The surface covered by this nanobody was a mostly helical patch on the IIA component of a mannose/fructose/sorbose family PTS system from Bacillota. It combined exposed phenylalanines and isoleucines with a polar stretch offering a glutamate, an asparagine and a glutamine. Every structure and binding outcome described here was computed, and none was measured.

Target sequence: MLGIVIAAHGNLSEGFRSAAQVIFGFTDNMECVNLNLGDDVEALGSKINAAVDHVDQGDGVIVMTDLQNASPYNQSLLVTNQMEKERQDEVYVLSGLNMPMVLETINHQIIGTPFQEVADLVSYQGKEGVNIWHHSMNMADSYNDEIDF

Starting nanobody, numbered sequentially rather than by an antibody scheme: QVQLVESGGGLVQAGGSLRLSCAASGFTLSDYITAWFRRAPGKEREFVAAIRSRGGTTYYTDSVKGRFTISRDHAKNTVSLQMNSLRPEDTAVYYCARGEPYILVVLPEYYDYWGQGTRVTVSA

A model of the two together, with the target as the first chain:
């Protein structure tokens, strides 16, 4: 089973898991790692490593982080670089986590998507899940059938 | 009213091809996941393929990957399933279904609207 780690600031990682449990009714093989105010950043790296080891069942691990170049992301890179080369190939680290990325990762975990494809597919869905709406963008739709456009 | 209407089923010999179509009305396909499920005699509905609302990401069950292609035509508000290299085990009633954008794509209980189905028979 694909392993999932969410490493983020505050209680954000647990918030993502909680929201996924509301939407899907479950989560599986998923660990949350928090960085709270006053936490030791090096201890964060140890927590991330322990989480990766806990969810690693031989099918690879996706580490999802909130902010590129922030401590959860950087510590995930450092921890992965300290692994044996064979294990490094079985870990992807993603940044800019949003709810579409969490849900898509669970979908790939359940359908059994080949590990080498998962990170790119999840990243793509994260970007595709971002949209802007303003009432002025729907003015034509209010007066016309959207199917014809 | 939300409706899904399948068409394009029929009898075909093994190795042949069919193209199924699902005409959607009452909603815009780009706002939802659309999927094909099938039910063989005496079996439960099983997932075949899905296409995501935005971006057009596609999902396939292992037994059809490389043989079936799901696609979408926004102008016609239709979803198609191109079925190539058909086998007798592909014989089933095929259903088009709609779900919210962020569901578990393989589970039929997450889909809120269903077509009536179209029969596909693949003879040996």
């Amino acid at each position: 089973m694909l392993g999932i780690v969410i490493a983020a600031h505050g209680n954000l990682s647990e918030g993502f898991r909680s929201a996924a449990q509301v939407i899907f009714g479950f989560t599986d093989n998923m660990e949350c790692v928090n960085l709270n105010l006053g936490d030791d950043v090096e201890a964060l790296g140890s927590k991330i490593n322990a989480a990766v080891d806990h969810v690693d069942q031989g099918d690879g691990v996706i580490v999802m982080t909130d902010l590129q170049n922030a401590s959860p992301y950087n510590q995930s890179l450092l921890v992965t670089n300290q692994m044996e080369k064979e294990r490094q190939d079985e870990v992807y680290v993603l940044s800019g986590l949003n709810m579409p990325m969490v849900l898509e990762t669970i979908n790939h975990q359940i359908i059994g998507t080949p590990f080498q494809e998962v990170a790119d597919l999840v990243s793509y869905q994260g970007k595709e899940g971002v949209n802007i709406w303003h009432h002025s963008m729907n003015m034509a739709d209010s007066y016309n059938d959207e199917i014809d456009f | 009213q939300v409706q899904l209407v399948e068409s394009g089923g029929g009898l075909v010999q093994a190795g042949g091809s069919l193209r199924l179509s699902c005409a959607a009305s009452g909603f815009t396909l780009s706002d939802y996941i659309t999927a094909w499920f099938r039910r063989a005699p005496g079996k439960e509905r099983e997932f075949v393929a899905a296409i995501r609302s935005r971006g057009g990401t596609t999902y396939y069950t292992d037994s059809v990957k490389g043989r079936f292609t799901i696609s979408r035509d926004h102008a016609k508000n239709t979803v198609s399933l191109q079925m190539n290299s058909l086998r007798p085990e592909d014989t089933a009633v095929y259903y088009c279904a709609r779900g919210e954008p962020y569901i578990l794509v393989v589970l039929p209980e997450y889909y809120d609207y269903w077509g009536q189905g179209t029969r596909v028979t693949v003879s040996a």

In the starting model, the binder's CDR2 took the polar side: Arg52 formed a salt bridge with target Glu104, while Tyr59, Thr57 and the Gly55 backbone hydrogen-bonded to target Glu104, Gln125 and Tyr124, respectively. CDR3 held target Asn107 through the backbone of Ile103 and Val105, and laid Tyr102, Leu104 and Val106 on hydrophobic surface. Framework Phe47 rested on target Ile111. Each design was made from the best one so far, the parent sequence, and all replacements were in the binder.

Here is what Y102F+L104Y did to the binder: it sharply lowered predicted affinity. In the parent, Tyr102 lay against target Pro100 and Leu103, and Leu104 against target Phe24, Phe26 and Asn107. The variant could not be placed reliably. A tyrosine may have been too bulky beside the two phenylalanines, but the hydroxyl lost at binder position 102 could also have mattered.

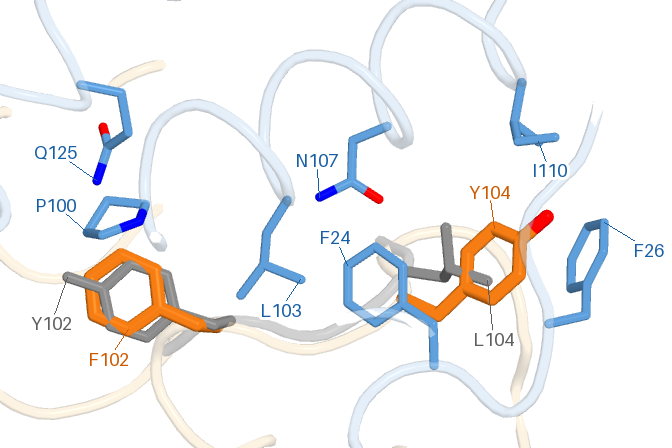
Y102F+L104Y, with old side chains gray, new ones orange and target residues blue, including Phe24, Phe26, Pro100 and Leu103. In every panel, a dashed line is a polar contact in that particular model; a bond that most other predictions lack is treated as absent in the text.

R52E+Y110F was predicted to be strongly affinity-reducing. Binder Arg52 had paired with target Glu104, and binder Tyr110 had hydrogen-bonded to the backbone of target Phe24. No convincing complex remained. Facing one carboxylate with another should be repulsive, and phenylalanine lacks the hydrogen-bonding hydroxyl, so either replacement could have been responsible.

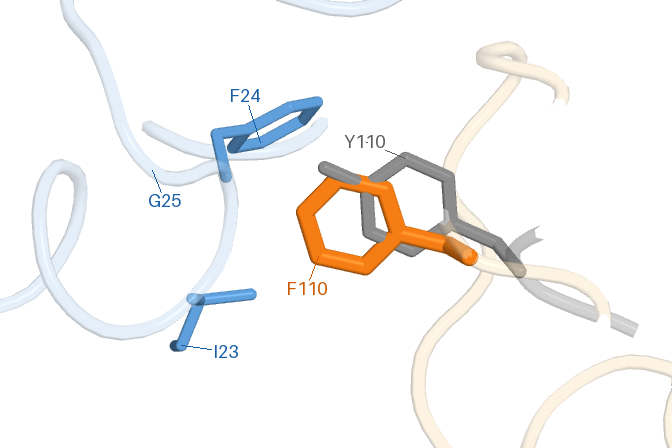
Y110F beside target Ile23, Phe24 and Gly25.

With T57R+Y110Q, the modelled complex stayed about as strong as before. Binder Arg57 exchanged the threonine's hydrogen bond to target Gln125 for contact with Leu121 and Tyr124, while binder Gln110 only grazed target Ile23 and Phe24. Neither original hydrogen bond seemed indispensable in this combination, but the parent sequence was kept.

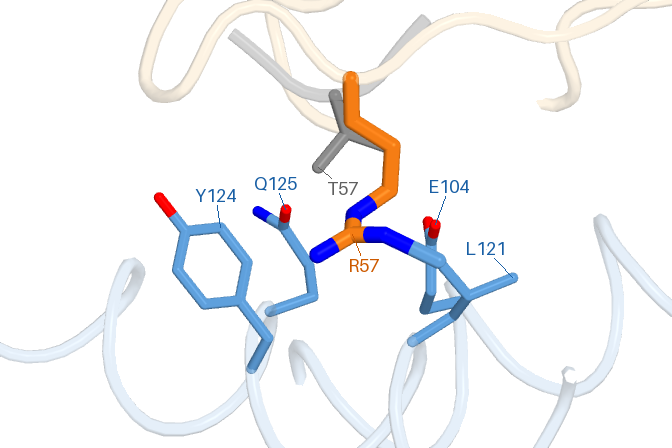
T57R among target Glu104, Leu121, Tyr124 and Gln125.

The effect of R54Q+Y59H was a steep fall in predicted affinity. Binder Arg54 had been peripheral, whereas Tyr59 had hydrogen-bonded to target Glu104 and leaned on both it and Ile111. The variant had no dependable binding mode. The shorter histidine may have been unable to serve both roles, although it was not tested alone.

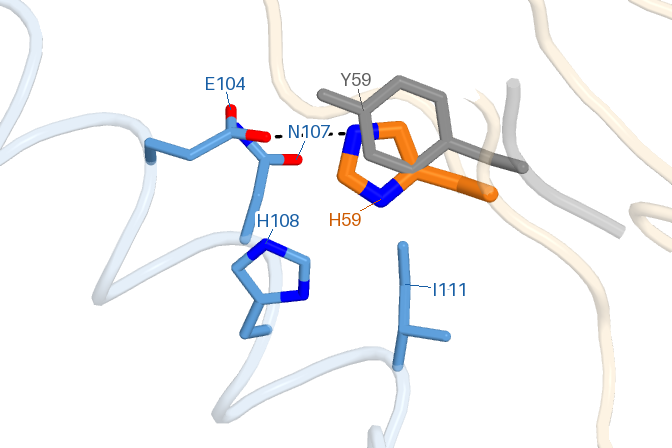
Y59H with target Glu104, Asn107, His108 and Ile111.

R54T+L104P came out as roughly affinity-neutral in the prediction and was not retained. Binder Thr54 stayed at the margin, and Pro104 kept only target Phe24 of the leucine's partners. The binder lost the hydrogen bonds from Thr57 and Ile103, along with Tyr102's contact with target Leu103. In apparent compensation, its Val106 reached target Ile110 and its Tyr110 bonded to the backbone of target Ile23.

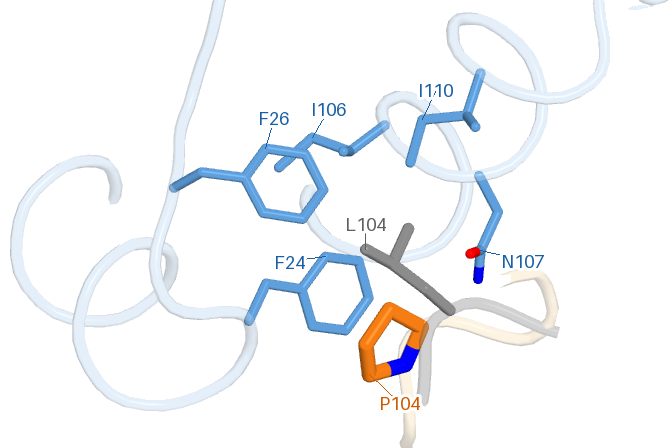
L104P near target Phe24, Phe26, Asn107 and Ile110.

Owing to T57N+V105Q, the predicted complex weakened greatly. Binder Thr57 had bonded to target Gln125, and the Val105 backbone to target Asn107; afterwards there was no trustworthy arrangement to inspect. Glutamine retains the same backbone groups, so the old contacts did not readily explain the loss.

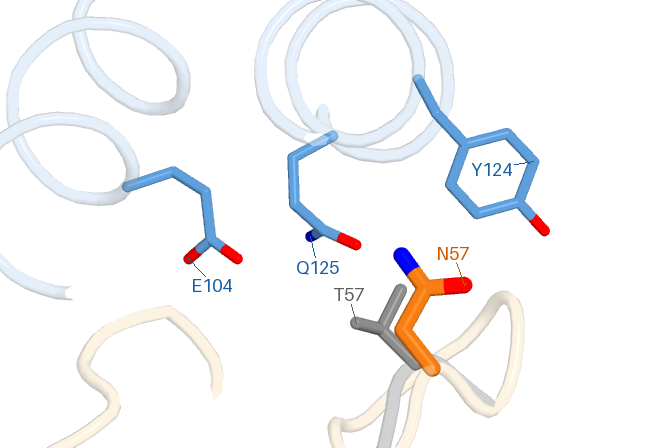
T57N laid onto the parent's pose, near target Glu104, Tyr124 and Gln125.

What R52Y+R54T did was cut predicted affinity severely. The nanobody no longer settled on a clear orientation. Its position 54 had only skimmed the target and had already accepted threonine in another pairing. Suspicion therefore fell on binder Tyr52, a rigid, neutral ring unable to reproduce the arginine's salt bridge to target Glu104.

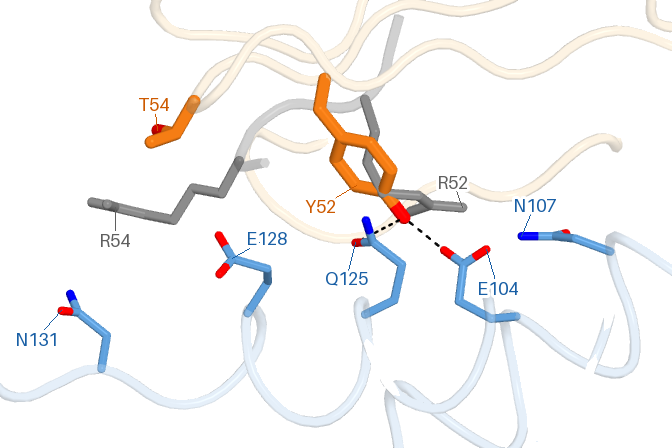
R52Y+R54T with target Glu104, Gln125, Glu128 and Asn131.

The computed verdict on R52V+Y59K was strongly affinity-reducing. Both binder side chains that had engaged target Glu104 were replaced, and no reliable complex emerged. Lysine offered a positive charge, but charge at a different position apparently could not stand in for the arginine and tyrosine together.

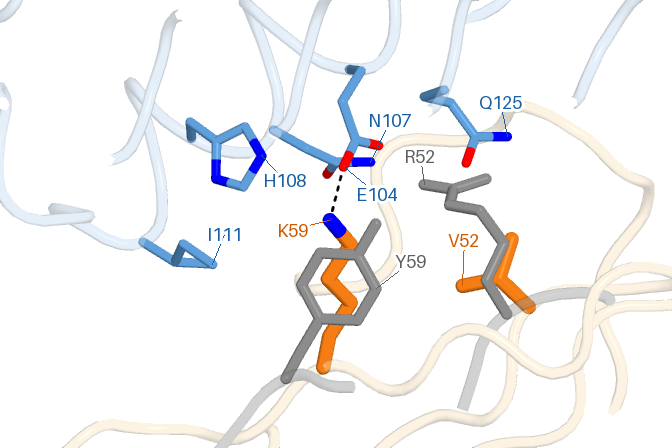
R52V+Y59K around target Glu104, His108, Ile111 and Gln125.

With T57D+I103M, the modelled complex became far weaker. The parent had used Thr57 to bond to target Gln125 and the Ile103 backbone to bond to target Asn107, whereas the variant's placement was uncertain. An aspartate near target Glu104 might have been repelled, though the methionine's share could not be separated.

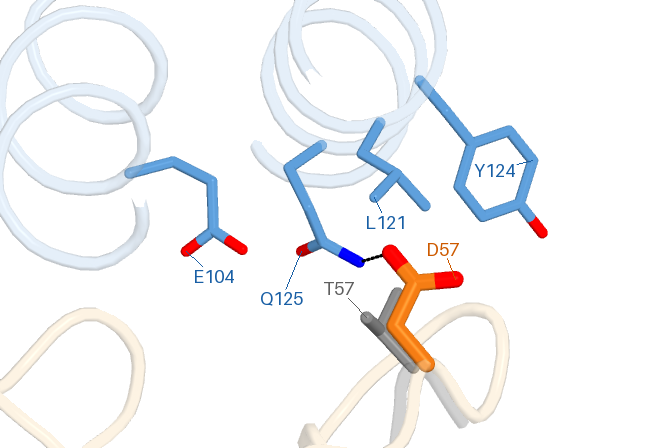
T57D beside target Glu104, Leu121, Tyr124 and Gln125.

L104W+V105S lowered the binder's expected affinity by a wide margin. These CDR3 positions had covered target Phe24 and Phe26 and held Asn107, and the new loop found no credible fit. Tryptophan echoed the earlier tyrosine in suggesting limited room at binder position 104, while serine also removed hydrophobic surface next door.

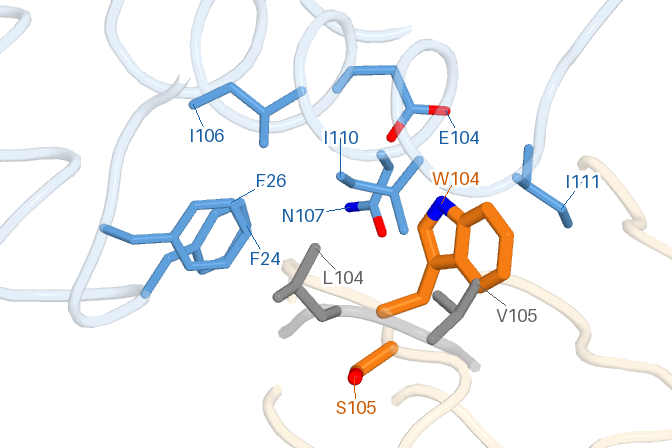
L104W+V105S laid onto the parent's pose, with target Phe24, Phe26, Asn107 and Ile111.

Y59V+Y110I registered as heavily affinity-reducing in the calculation. The two binder tyrosines had hydrogen-bonded to target Glu104 and the Phe24 backbone, and without them the binding geometry was unresolved. Short, branched hydrocarbons can supply neither bond, and valine probably also lacked the reach to cover target Ile111.

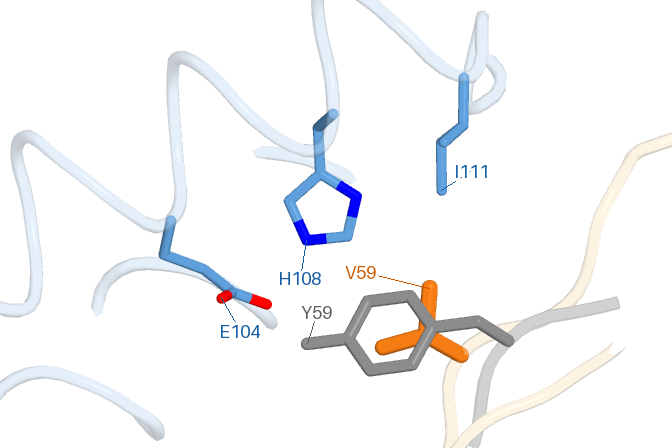
Y59V with target Glu104, His108 and Ile111.

After T28Y+R54T, the predicted complex held about as well as before, and the parent sequence stood. Binder position 28, in CDR1, made no lasting contact as either residue. Binder Thr54 just brushed target Glu128, where arginine had also skirted Gln125 and Asn131. A salt bridge appeared between binder Lys65 and target Glu117 without evident benefit.

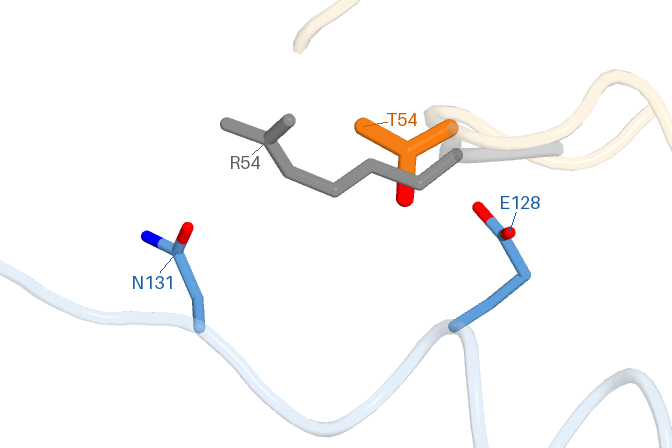
R54T near target Glu128 and Asn131.

Here is what R52G+G55S did: it left predicted affinity essentially unchanged, and it was not carried forward. Binder Gly52 gave up the salt bridge to target Glu104. Binder Ser55, in place of the glycine's backbone bond to target Tyr124, sat against that ring and hydrogen-bonded to target Gln125. The serine may have compensated, so the salt bridge was not an absolute requirement.

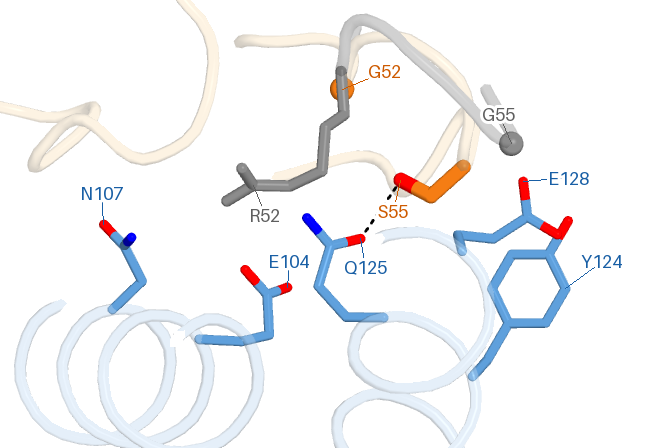
R52G+G55S with target Glu104, Tyr124 and Gln125.

L104A+V105I was predicted to be affinity-enhancing and became the parent sequence. Binder Ala104 still touched target Phe24 and Phe26 but released Asn107. Binder Ile105 kept the backbone hydrogen bond to that asparagine and now nestled against it too. Elsewhere, binder Val106 reached target Ile110, and binder Lys65 paired with target Glu117. Shifting bulk one residue along may have seated the loop better, though neither replacement was isolated.

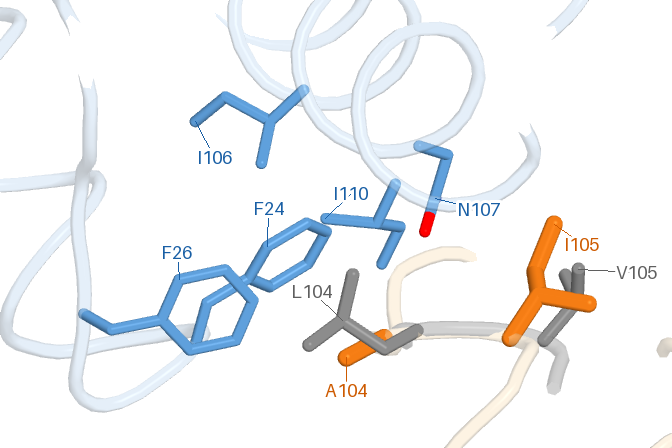
L104A+V105I against target Phe24, Phe26, Asn107 and Ile110.

Owing to I105V+Y110L, the modelled complex weakened drastically relative to this new parent. Binder Ile105 had lain against target Asn107, and binder Tyr110 had both touched target Phe24 and bonded to its backbone. No well-defined complex survived. Valine had served in the starting design, which pointed toward leucine, another nonpolar residue at 110, although Ala104 may have needed the larger neighbour.

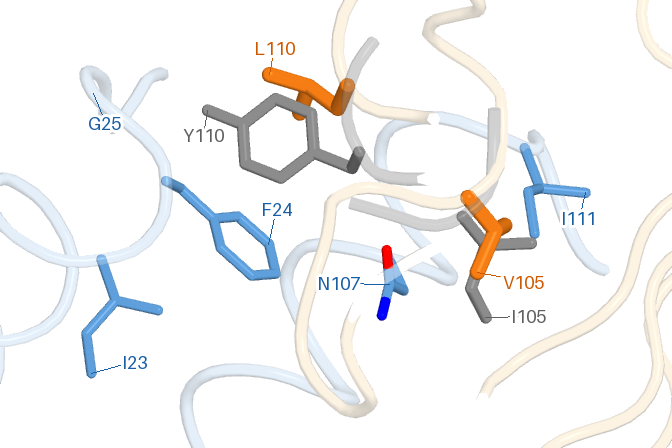
I105V+Y110L with target Ile23, Phe24, Asn107 and Ile111.

The effect of E100G+Y110K was to raise predicted affinity, and both replacements joined the parent sequence. Binder position 100 had no persistent contact before or after, and Lys110 merely brushed target Ile23 and Phe24, giving up the tyrosine's hydrogen bond. Target Ile111 gained binder Phe47 and Ile105 as partners and lost Val106. The local contacts did not explain the gain; a more flexible loop or a more positive charge facing an acidic target might have contributed.

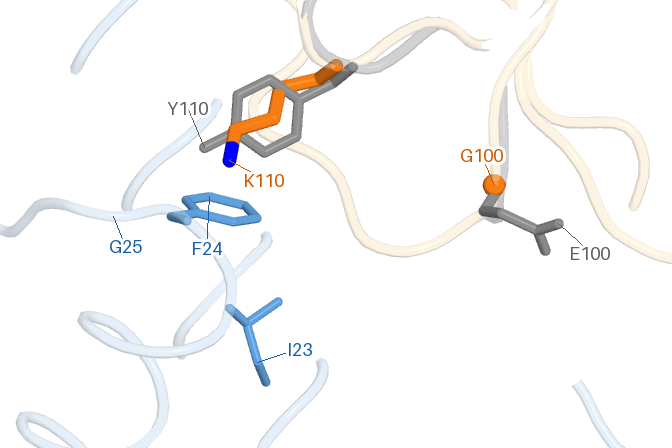
E100G+Y110K, shown with target Ile23, Phe24 and Gly25.

R52N+T57Q was affinity-reducing in the prediction and was set aside. Binder Asn52 hydrogen-bonded to target Gln125 instead of pairing with Glu104. Binder Gln57 moved its hydrogen bond from target Gln125 to Glu104 and lay along Leu121 and Gln125. The two positions had effectively swapped partners, and a neutral bond to the glutamate was plausibly worth less than the salt bridge.

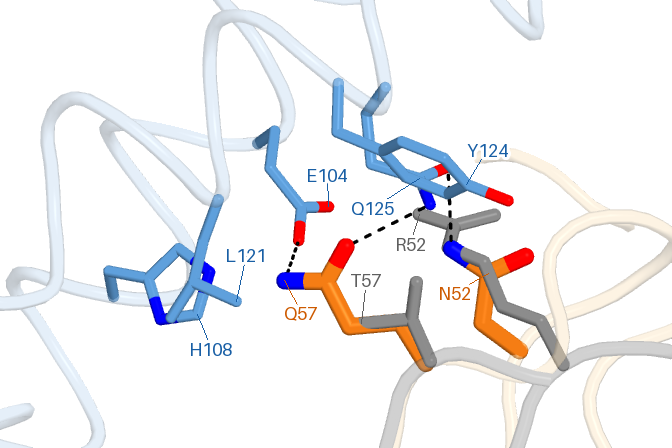
R52N+T57Q among target Glu104, Leu121, Tyr124 and Gln125.

With R52G+I105Y, the computed complex became much weaker. The parent's Arg52 had engaged target Glu104, and its Ile105 had fitted against target Asn107 and Ile111; the variant could not be positioned with any certainty. Glycine now came without Ser55, and tyrosine may have crowded the target helix, so both were plausible causes.

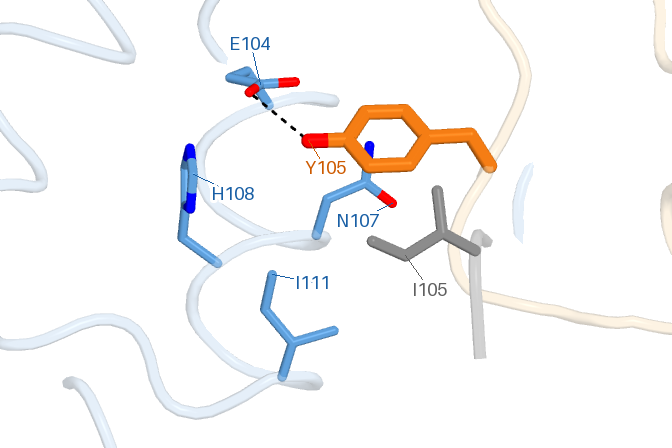
I105Y beside target Glu104, Asn107, His108 and Ile111.

The best design overall carried E100G+L104A+V105I+Y110K. It was predicted to bind far better than the starting nanobody, with a confidently modelled interface.

Final sequence: QVQLVESGGGLVQAGGSLRLSCAASGFTLSDYITAWFRRAPGKEREFVAAIRSRGGTTYYTDSVKGRFTISRDHAKNTVSLQMNSLRPEDTAVYYCARGGPYIAIVLPEKYDYWGQGTRVTVSA

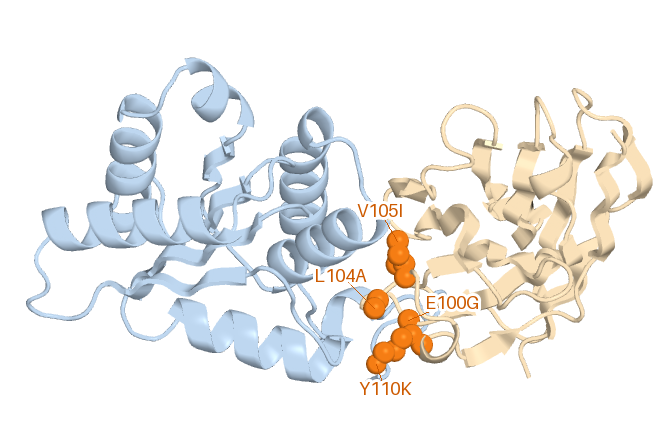
The whole final complex, with the target pale blue, the binder pale orange and side chains that differ from the start as orange spheres.

Taken together, the predictions favored a binder that met target Glu104 and Gln125 with polar CDR2 side chains: a positive Arg52, a hydrogen-bonding Thr57, and Tyr59, whose ring also covered target His108 and Ile111. Every design replacing Tyr59 fared far worse, and losing Arg52 was tolerated only as glycine alongside Ser55. Binder Arg54 bonded to the backbone of target Glu128 in the final model, though threonine had been acceptable there earlier.

In CDR3, they favored backbone hydrogen bonds from positions 103 and 105 to target Asn107, surrounded by closely fitted hydrophobic groups. Binder Tyr102 covered target Pro100 and Leu103, a small Ala104 met target Phe24 and Phe26, and Leu107 shared the latter ring. Binder Ile105 and framework Phe47 covered target Ile111, and binder Val106 covered target Ile110. At binder position 110, tyrosine, glutamine and lysine were all accommodated, the last paired with Gly100 in the best design.

The binder choices to avoid, by the same predictions, were large aromatics at 104, polar or aromatic residues at 105, acids at 52 or 57, and purely nonpolar side chains at 110. Because replacements always came in pairs, each of these single-position preferences remained an inference.